# Varying a nanobody against the acetolactate synthase small subunit

The target was the acetolactate synthase small subunit from Brevibacillus.

Target sequence: MNEQTIQMMVVNHPATFIRILGVYSRRGIRIDRMSINRADQQHLSNVRITVQCDSSMIDQLIKQLAKQIDVINVFKCSDRNIASKNNNQTKE

Starting nanobody, numbered sequentially along the chain: EVQLVESGGGLVQPGGSLTLSCAASGSTFGLNTMAWYRQAPGKKRELVAGITRRGSTFYADSVKGRFTISRDNAKNSVYLQMNSLRAEDTAVYYCAVALIYSDPSWHWGQGTLVTVSS

Predicted starting complex, target first:
Amino acid sequence: MNEQTIQMMVVNHPATFIRILGVYSRRGIRIDRMSINRADQQHLSNVRITVQCDSSMIDQLIKQLAKQIDVINVFKCSDRNIASKNNNQTKE
Amino acid sequence: EVQLVESGGGLVQPGGSLTLSCAASGSTFGLNTMAWYRQAPGKKRELVAGITRRGSTFYADSVKGRFTISRDNAKNSVYLQMNSLRAEDTAVYYCAVALIYSDPSWHWGQGTLVTVSS
């Protein structure tokens, strides 16, 4: 098992984060780190969640996250590019 | 490949209404979040409204209650109904699509100009 980080852009509705966390919880996946940062747009947030997970489980997790009502996109961050993936589309 | 074609822009008086349309080519429309952004001269492009693949909507605070986004998957189209228009709404309006499994990048249309002037 390797450390894996999943990034999502989400609509920041009241129930959004509980739905996302439910996907992890129902699969028995422990979360090592989670961050939520407001995107440049008023009601969008970037969510990063870091877990210990093998590659087959990550693929399944991404598919389930993509089905959630308020998830705009979801993808796996590469370990080498996590720090460099700061998107400049945002302005706080 | 997806192509986005906006229409419906024009000149309108303050307090007036306008409906923007965006037609998407290809089969990805119903699978992706669609949005409207706008860019006024000298400003950065800003979110106006969006609608997810599952129909959840979101709006910039400046337009909430005045603008309504909707989609028609049979026509591969997204619409922005703009009511109670103000001079501050003058901008080029862009249709955008988000790819579900990739690094966050919006794919943009060419834009349609909306001018709100008396």

All structures and effects described here were predicted by computer, not measured.

## Round 1: Phe58Tyr and Tyr59Gln

Together, Phe58Tyr and Tyr59Gln in CDR2 were predicted to be advantageous, and this variant became the incumbent. Tyr58 kept the ring's packing against target Val11, Leu44 and Ile72 and also reached His43. Position 59 bonded to target His43 through its backbone, which glutamine could still do. Neither mutation could be credited alone.

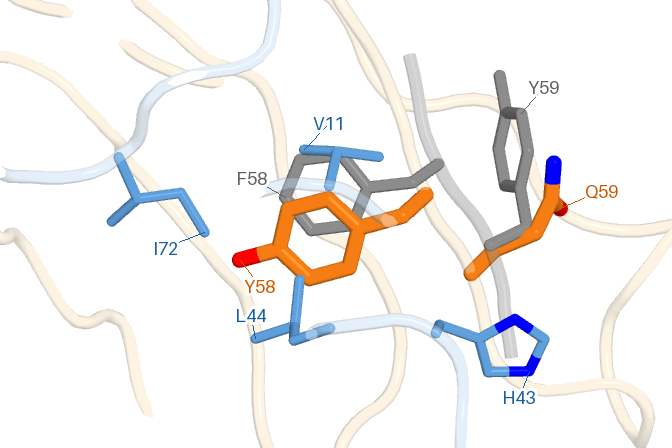
Phe58Tyr and Tyr59Gln, with old side chains gray, new ones orange, and target Val11, His43, Leu44 and Ile72 blue. In every panel, a dashed line is a polar contact in that particular model; some don't hold up in repeat predictions, and the text doesn't count them.

## Round 2: Tyr58His and Asp103Glu

Predicted binding was much weaker with Tyr58His and Asp103Glu. Tyr58 had covered the largely hydrophobic patch around target Val11, while Asp103 in CDR3 lay against target Phe75. The variant could not be placed reliably, but histidine may have been too small and polar for that patch.

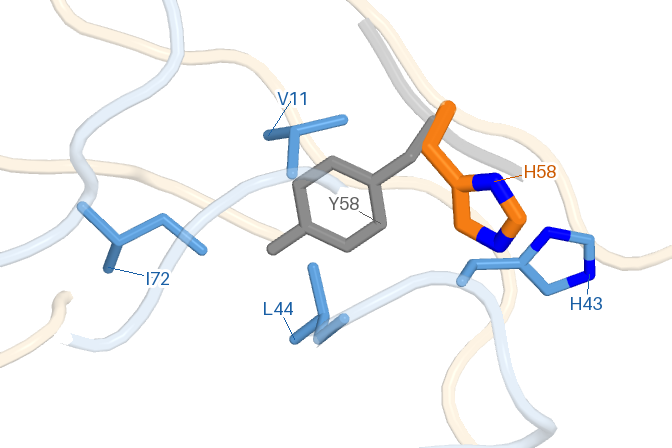
Tyr58His overlaid on the earlier pose, with target Val11, His43, Leu44 and Ile72.

## Round 3: Ser102Gln and Trp106Ser

The CDR3 pair Ser102Gln and Trp106Ser was predicted to be severely damaging. The backbone of Ser102 had bonded to target Asn73, whereas Trp106 had no consistent target partner. No dependable complex emerged, and the old contacts did not explain why.

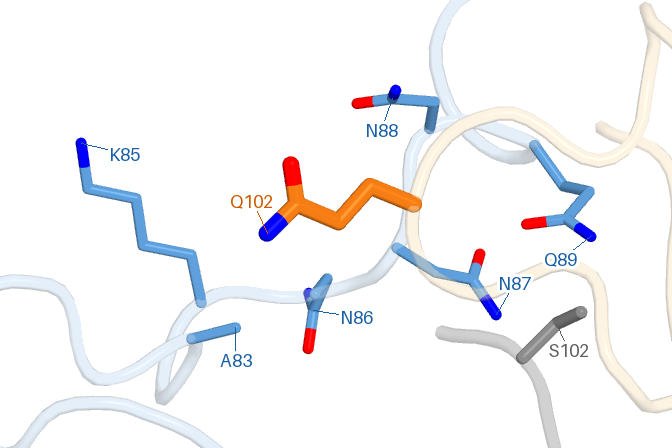
Ser102Gln overlaid on the earlier pose, with target Ala83 and Lys85 through Gln89.

## Round 4: Arg54Tyr

Arg54Tyr in CDR2 gave weaker predicted binding. Tyrosine still rested against target Lys67 and Ile69 but lacked arginine's hydrogen bond to the Lys67 backbone, suggesting that a long, flexible donor fitted better. Binder Asn32 also lost its bonds to the target backbone at Val71 and Ile72.

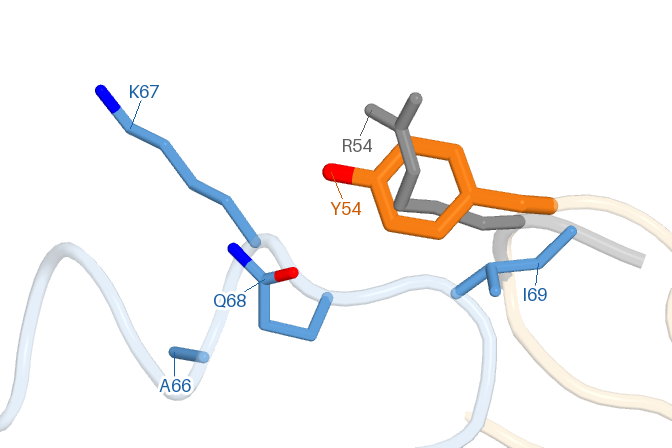
Arg54Tyr beside target Ala66, Lys67, Gln68 and Ile69.

## Round 5: Thr33Trp and Ser56Tyr

Combining Thr33Trp in CDR1 with Ser56Tyr in CDR2 was predicted to be damaging. Both rings reached target Val11, but position 56 lost its hydrogen bond to target Asp70. The nanobody shifted, and its Tyr58 left target Leu44 and Ile72. The added bulk probably displaced useful contacts.

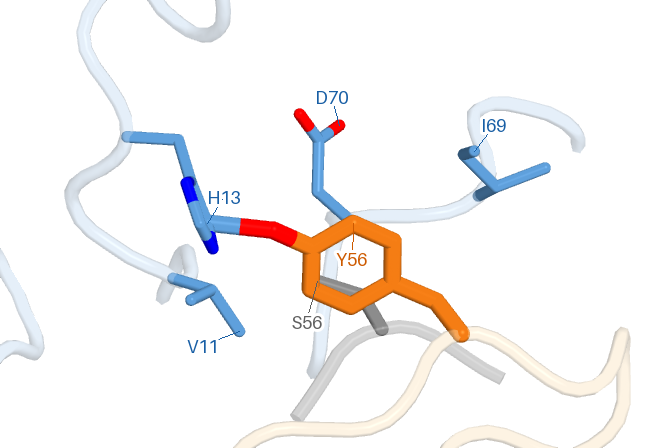
Ser56Tyr with target Val11, His13, Ile69 and Asp70.

## Round 6: Pro104Glu

Predicted binding grew stronger with Pro104Glu in CDR3, which joined the incumbent. Proline had packed against target Asn73 and Phe75, while glutamate only grazed Asn73, so contacts did not account for the gain. Removing proline's backbone constraint may have let the loop settle more comfortably.

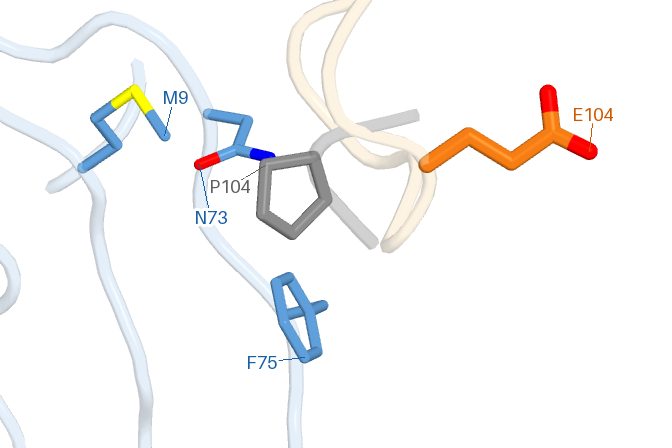
Pro104Glu with target Met9, Asn73 and Phe75.

## Round 7: Tyr58Leu and Ile100Met

Tyr58Leu with Ile100Met left predicted binding far weaker. Tyr58 had contacted target Val11 and Leu44, while Ile100 in CDR3 sat against target Ala66 and Val74 and bonded backbone to backbone with Val74. The new arrangement was uncertain. Both replacements were hydrophobic, so shape probably mattered at one or both sites.

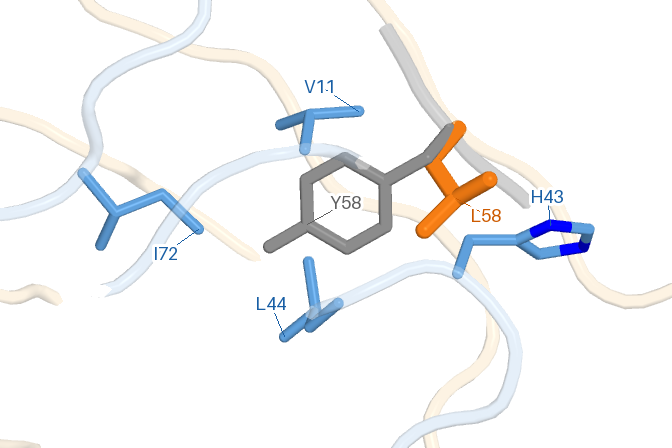
Tyr58Leu superimposed on the earlier pose, with target Val11, His43, Leu44 and Ile72.

## Round 8: Ala98Leu and Ile100Tyr

Enlarging two CDR3 residues through Ala98Leu and Ile100Tyr was predicted to be highly damaging. Ala98 had only brushed target Ile72, near where binder Ile100 paired with the target strand. Crowding of that pairing was plausible, though there was no reliable complex to confirm it.

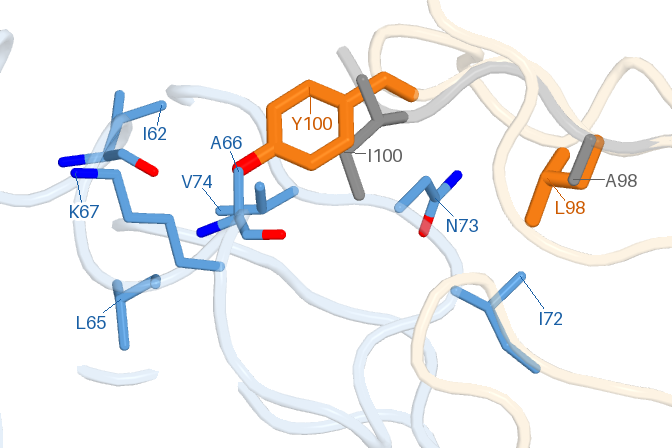
Ala98Leu and Ile100Tyr on the earlier pose, with target Ile62, Ala66, Ile72 and Val74.

## Round 9: Thr52Tyr and Arg54Glu

Much weaker predicted binding followed Thr52Tyr and Arg54Glu in CDR2. The old side chains had bonded to the target backbone at Ile69 and Lys67, respectively, and both bonds vanished as the nanobody moved. Tyr52 bonded instead to target His13 and Asp70, but binder Ser56 lost those same partners, so the new bonds seemingly added little.

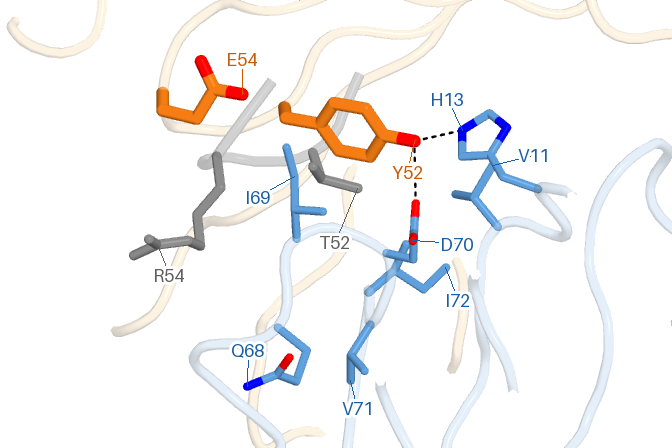
Thr52Tyr and Arg54Glu with target His13, Gln68, Ile69 and Asp70.

## Round 10: Ala98Leu and Tyr101Leu

Ala98Leu, now paired with Tyr101Leu, was predicted to be very damaging. Tyr101 in CDR3 had spanned target Ile62, Ala66 and Val74, bridging a helix and a strand. The variant had no trustworthy placement. Leucine may have covered that surface poorly, or bulk at position 98 may have been responsible.

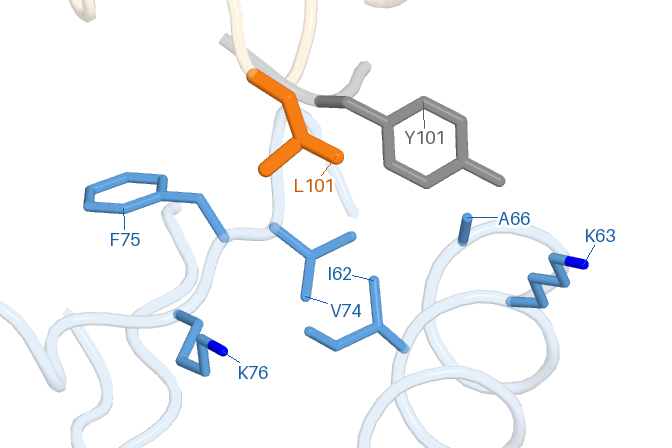
Tyr101Leu laid over the earlier pose, with target Ile62, Ala66 and Val74.

## Round 11: Ser56Asn and Tyr101Met

With Ser56Asn and Tyr101Met, predicted binding became far weaker. Ser56 had hydrogen-bonded to target His13 and Asp70, and Tyr101 had offered the target helix a flat ring. Asparagine's different reach or methionine's flexibility could have spoiled these fits, but the new contacts were unresolved.

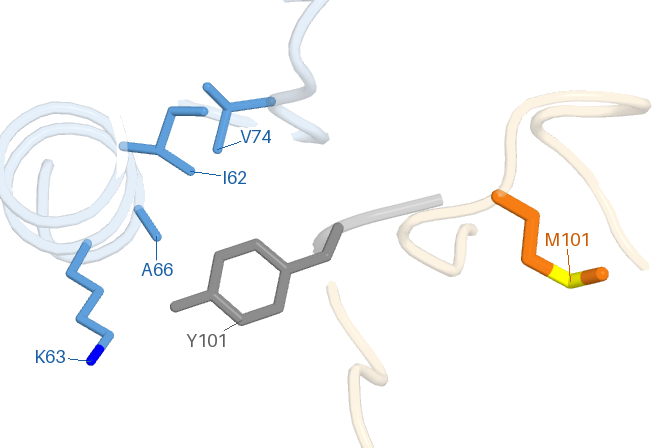
Tyr101Met on the earlier pose, with target Ile62, Lys63, Ala66 and Val74.

## Round 12: Thr33Asn and Ser102Thr

Thr33Asn and Ser102Thr were jointly predicted to be severely damaging. Asn33 stayed against target Ile72 and added a bond to its backbone, while Thr102 retained the bond to target Asn73. However, binder Asn32 lost its bonds to the target backbone, and binder Ser56 its bond to target His13. Asn33 may have competed with its neighbor.

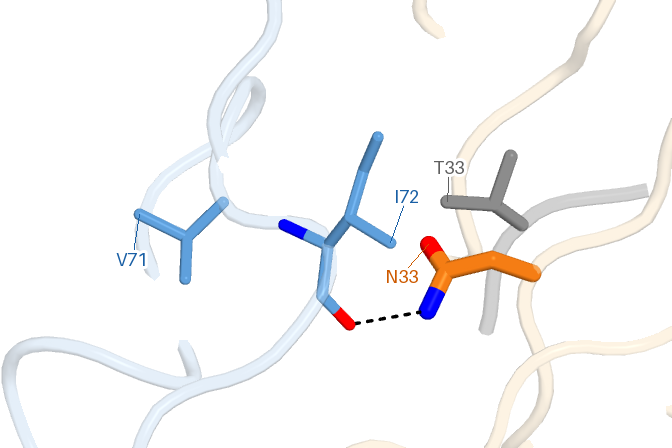
Thr33Asn beside target Val71 and Ile72.

## Round 13: Tyr58Phe and Leu99Phe

Tyr58Phe and Leu99Phe made predicted binding stronger, and both passed into the incumbent. Phe58 reached target Ile72 as well as Val11 and Leu44, nonpolar surroundings that plausibly suited a ring without a hydroxyl. Position 99 in CDR3 still only skimmed the target. Framework Asp61 gained bonds to target Gln42 and His43, while binder Gln59 lost its bond to His43.

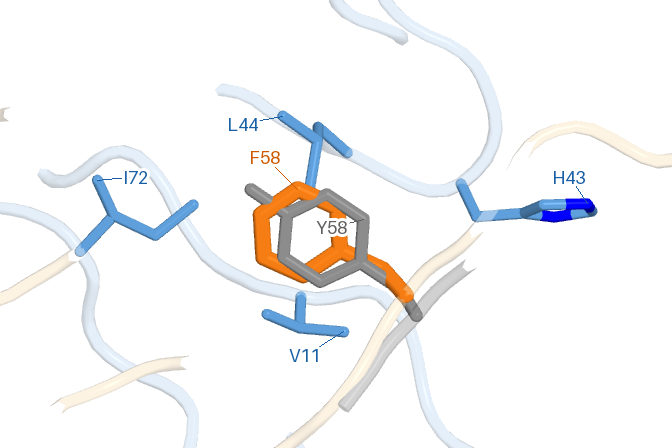
Tyr58Phe with target Val11, His43, Leu44 and Ile72.

## Round 14: Asn32Val

On its own, Asn32Val in CDR1 was predicted to be highly damaging. Asparagine's amide had hydrogen-bonded to the target backbone at Val71 and Ile72. Valine's side chain could form no such bonds and scarcely reached Ile72, pointing to Asn32 as a polar anchor.

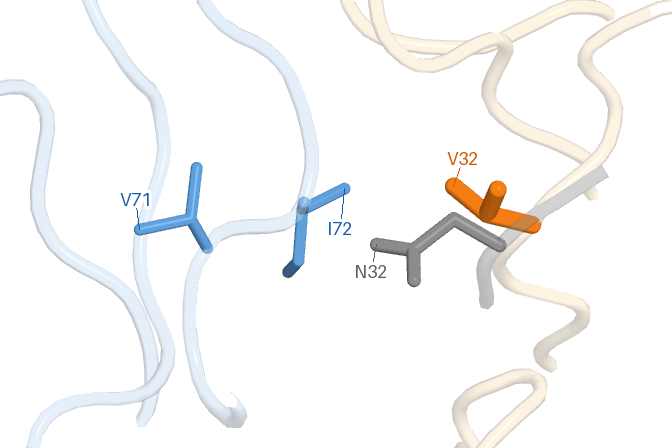
Asn32Val beside target Val71 and Ile72.

## Round 15: Arg54Gly and Phe99Leu

Predicted binding was weaker after Arg54Gly and Phe99Leu. Glycine gave up arginine's bond and packing at target Lys67 and kept only a faint contact with Ile69, while position 99 stayed peripheral. This fitted a role for Arg54, although reverting position 99 may have contributed.

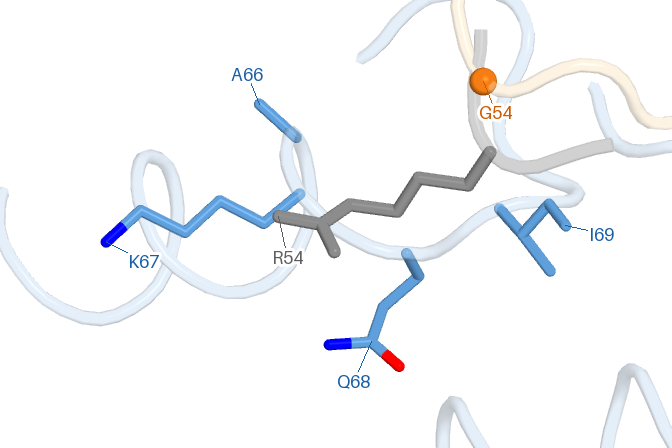
Arg54Gly with target Ala66, Lys67, Gln68 and Ile69.

## Round 16: Gly55Phe and Ser56Gly

The adjacent CDR2 mutations Gly55Phe and Ser56Gly were predicted to be damaging. Gly55 had grazed target Ile69, and the new ring found no lasting partner. Removing serine's hydroxyl eliminated its bonds to target His13 and Asp70, and binder Asn32 again lost its hold on the target backbone.

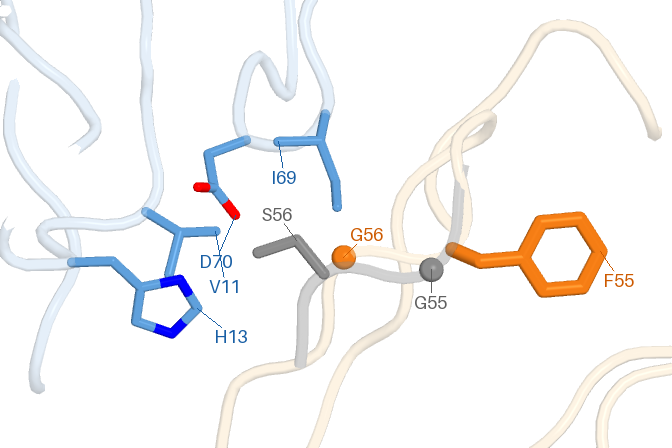
Gly55Phe and Ser56Gly with target Val11, His13, Ile69 and Asp70.

## Round 17: Gln59Ser and Ser102Gly

Gln59Ser plus Ser102Gly produced weaker predicted binding. The Ser59 backbone gained a bond to target His43, and Gly102 kept the one to target Asn73. Framework Tyr37 and Leu47 lost their packing against target Gln41, with Tyr37 turning to target Asp40. These exchanges offered no clear cause.

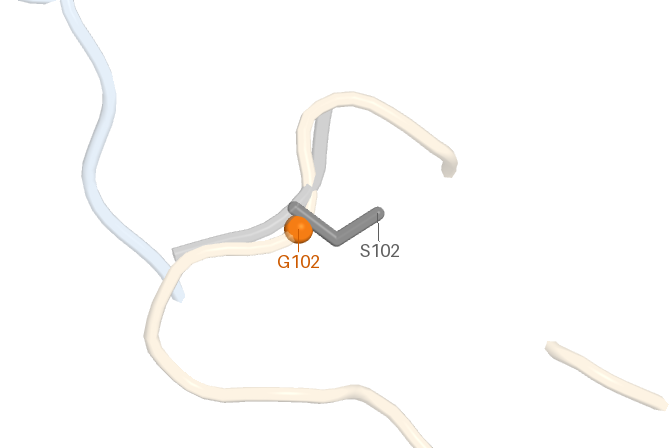
Ser102Gly, with no target residue near enough to be drawn.

## Round 18: Phe58Leu and Tyr101Glu

Replacing two rings through Phe58Leu and Tyr101Glu was predicted to be very damaging. They had covered the hydrophobic patches around target Val11 and Ile62, respectively. No binding arrangement was convincing, but leucine offered less surface, and a charge would probably have been costly to bury.

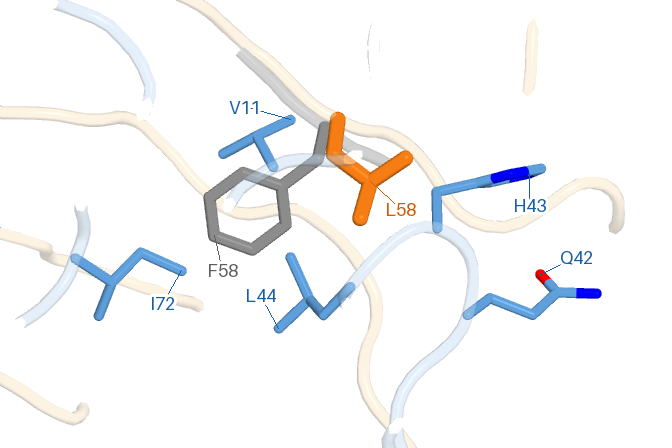
Phe58Leu overlaid on the earlier pose, with target Val11, Leu44 and Ile72.

## Round 19: Ala98Val

Ala98Val in CDR3 made predicted binding much weaker. Like alanine, valine made only glancing target contact, yet binder Asn32 lost its bonds to target Val71 and Ile72. The branched side chain may have acted indirectly, by disturbing that anchor.

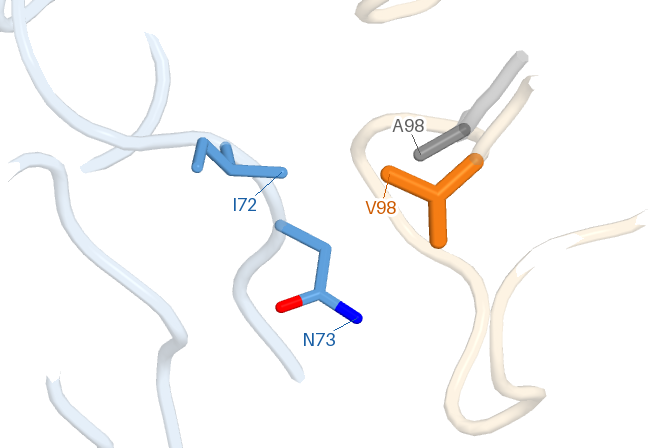
Ala98Val with target Ile72 and Asn73.

## The resulting design

The incumbent from round 13 ranked best overall, with far stronger predicted binding than the start and a confidently modelled interface. It carried Tyr59Gln, Leu99Phe and Pro104Glu, position 58 having returned to phenylalanine.

Final sequence: EVQLVESGGGLVQPGGSLTLSCAASGSTFGLNTMAWYRQAPGKKRELVAGITRRGSTFQADSVKGRFTISRDNAKNSVYLQMNSLRAEDTAVYYCAVAFIYSDESWHWGQGTLVTVSS

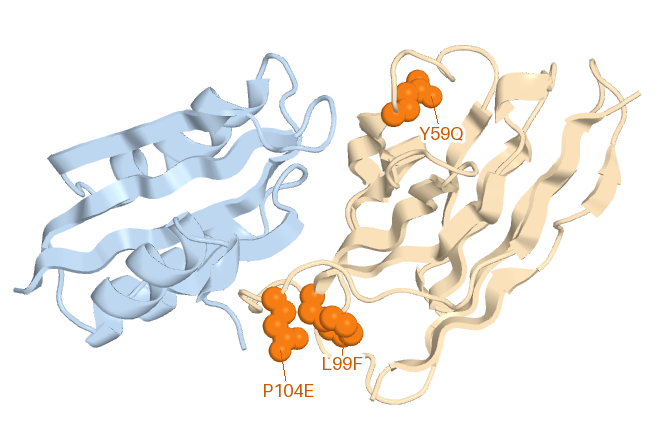
The final complex, with the target pale blue, the binder pale orange and side chains that differ from the start as orange spheres.

## What this target wants from a binder

The predictions favored aromatic rings on two hydrophobic patches: phenylalanine or tyrosine at binder position 58 against target Val11 and Leu44, and Tyr101 against target Ile62, Ala66 and Val74. They also favored keeping Ile100, whose backbone paired with the target strand. These preferences came from paired mutations, so individual contributions remained uncertain.

Among polar contacts, the predictions favored Asn32's amide and Arg54's long donor side chain, both bonded to the target backbone and both supported by single mutations. Small hydroxyl residues appeared to suit binder positions 33, 52 and 56, and glutamate was preferred to proline at 104.

The predictions argued against enlarging binder Ala98, adding bulk at 33, 52 or 56, and removing the rings at 58 or 101. Every variant seen to lose Asn32's bonds had weaker predicted binding, even when it gained contacts elsewhere.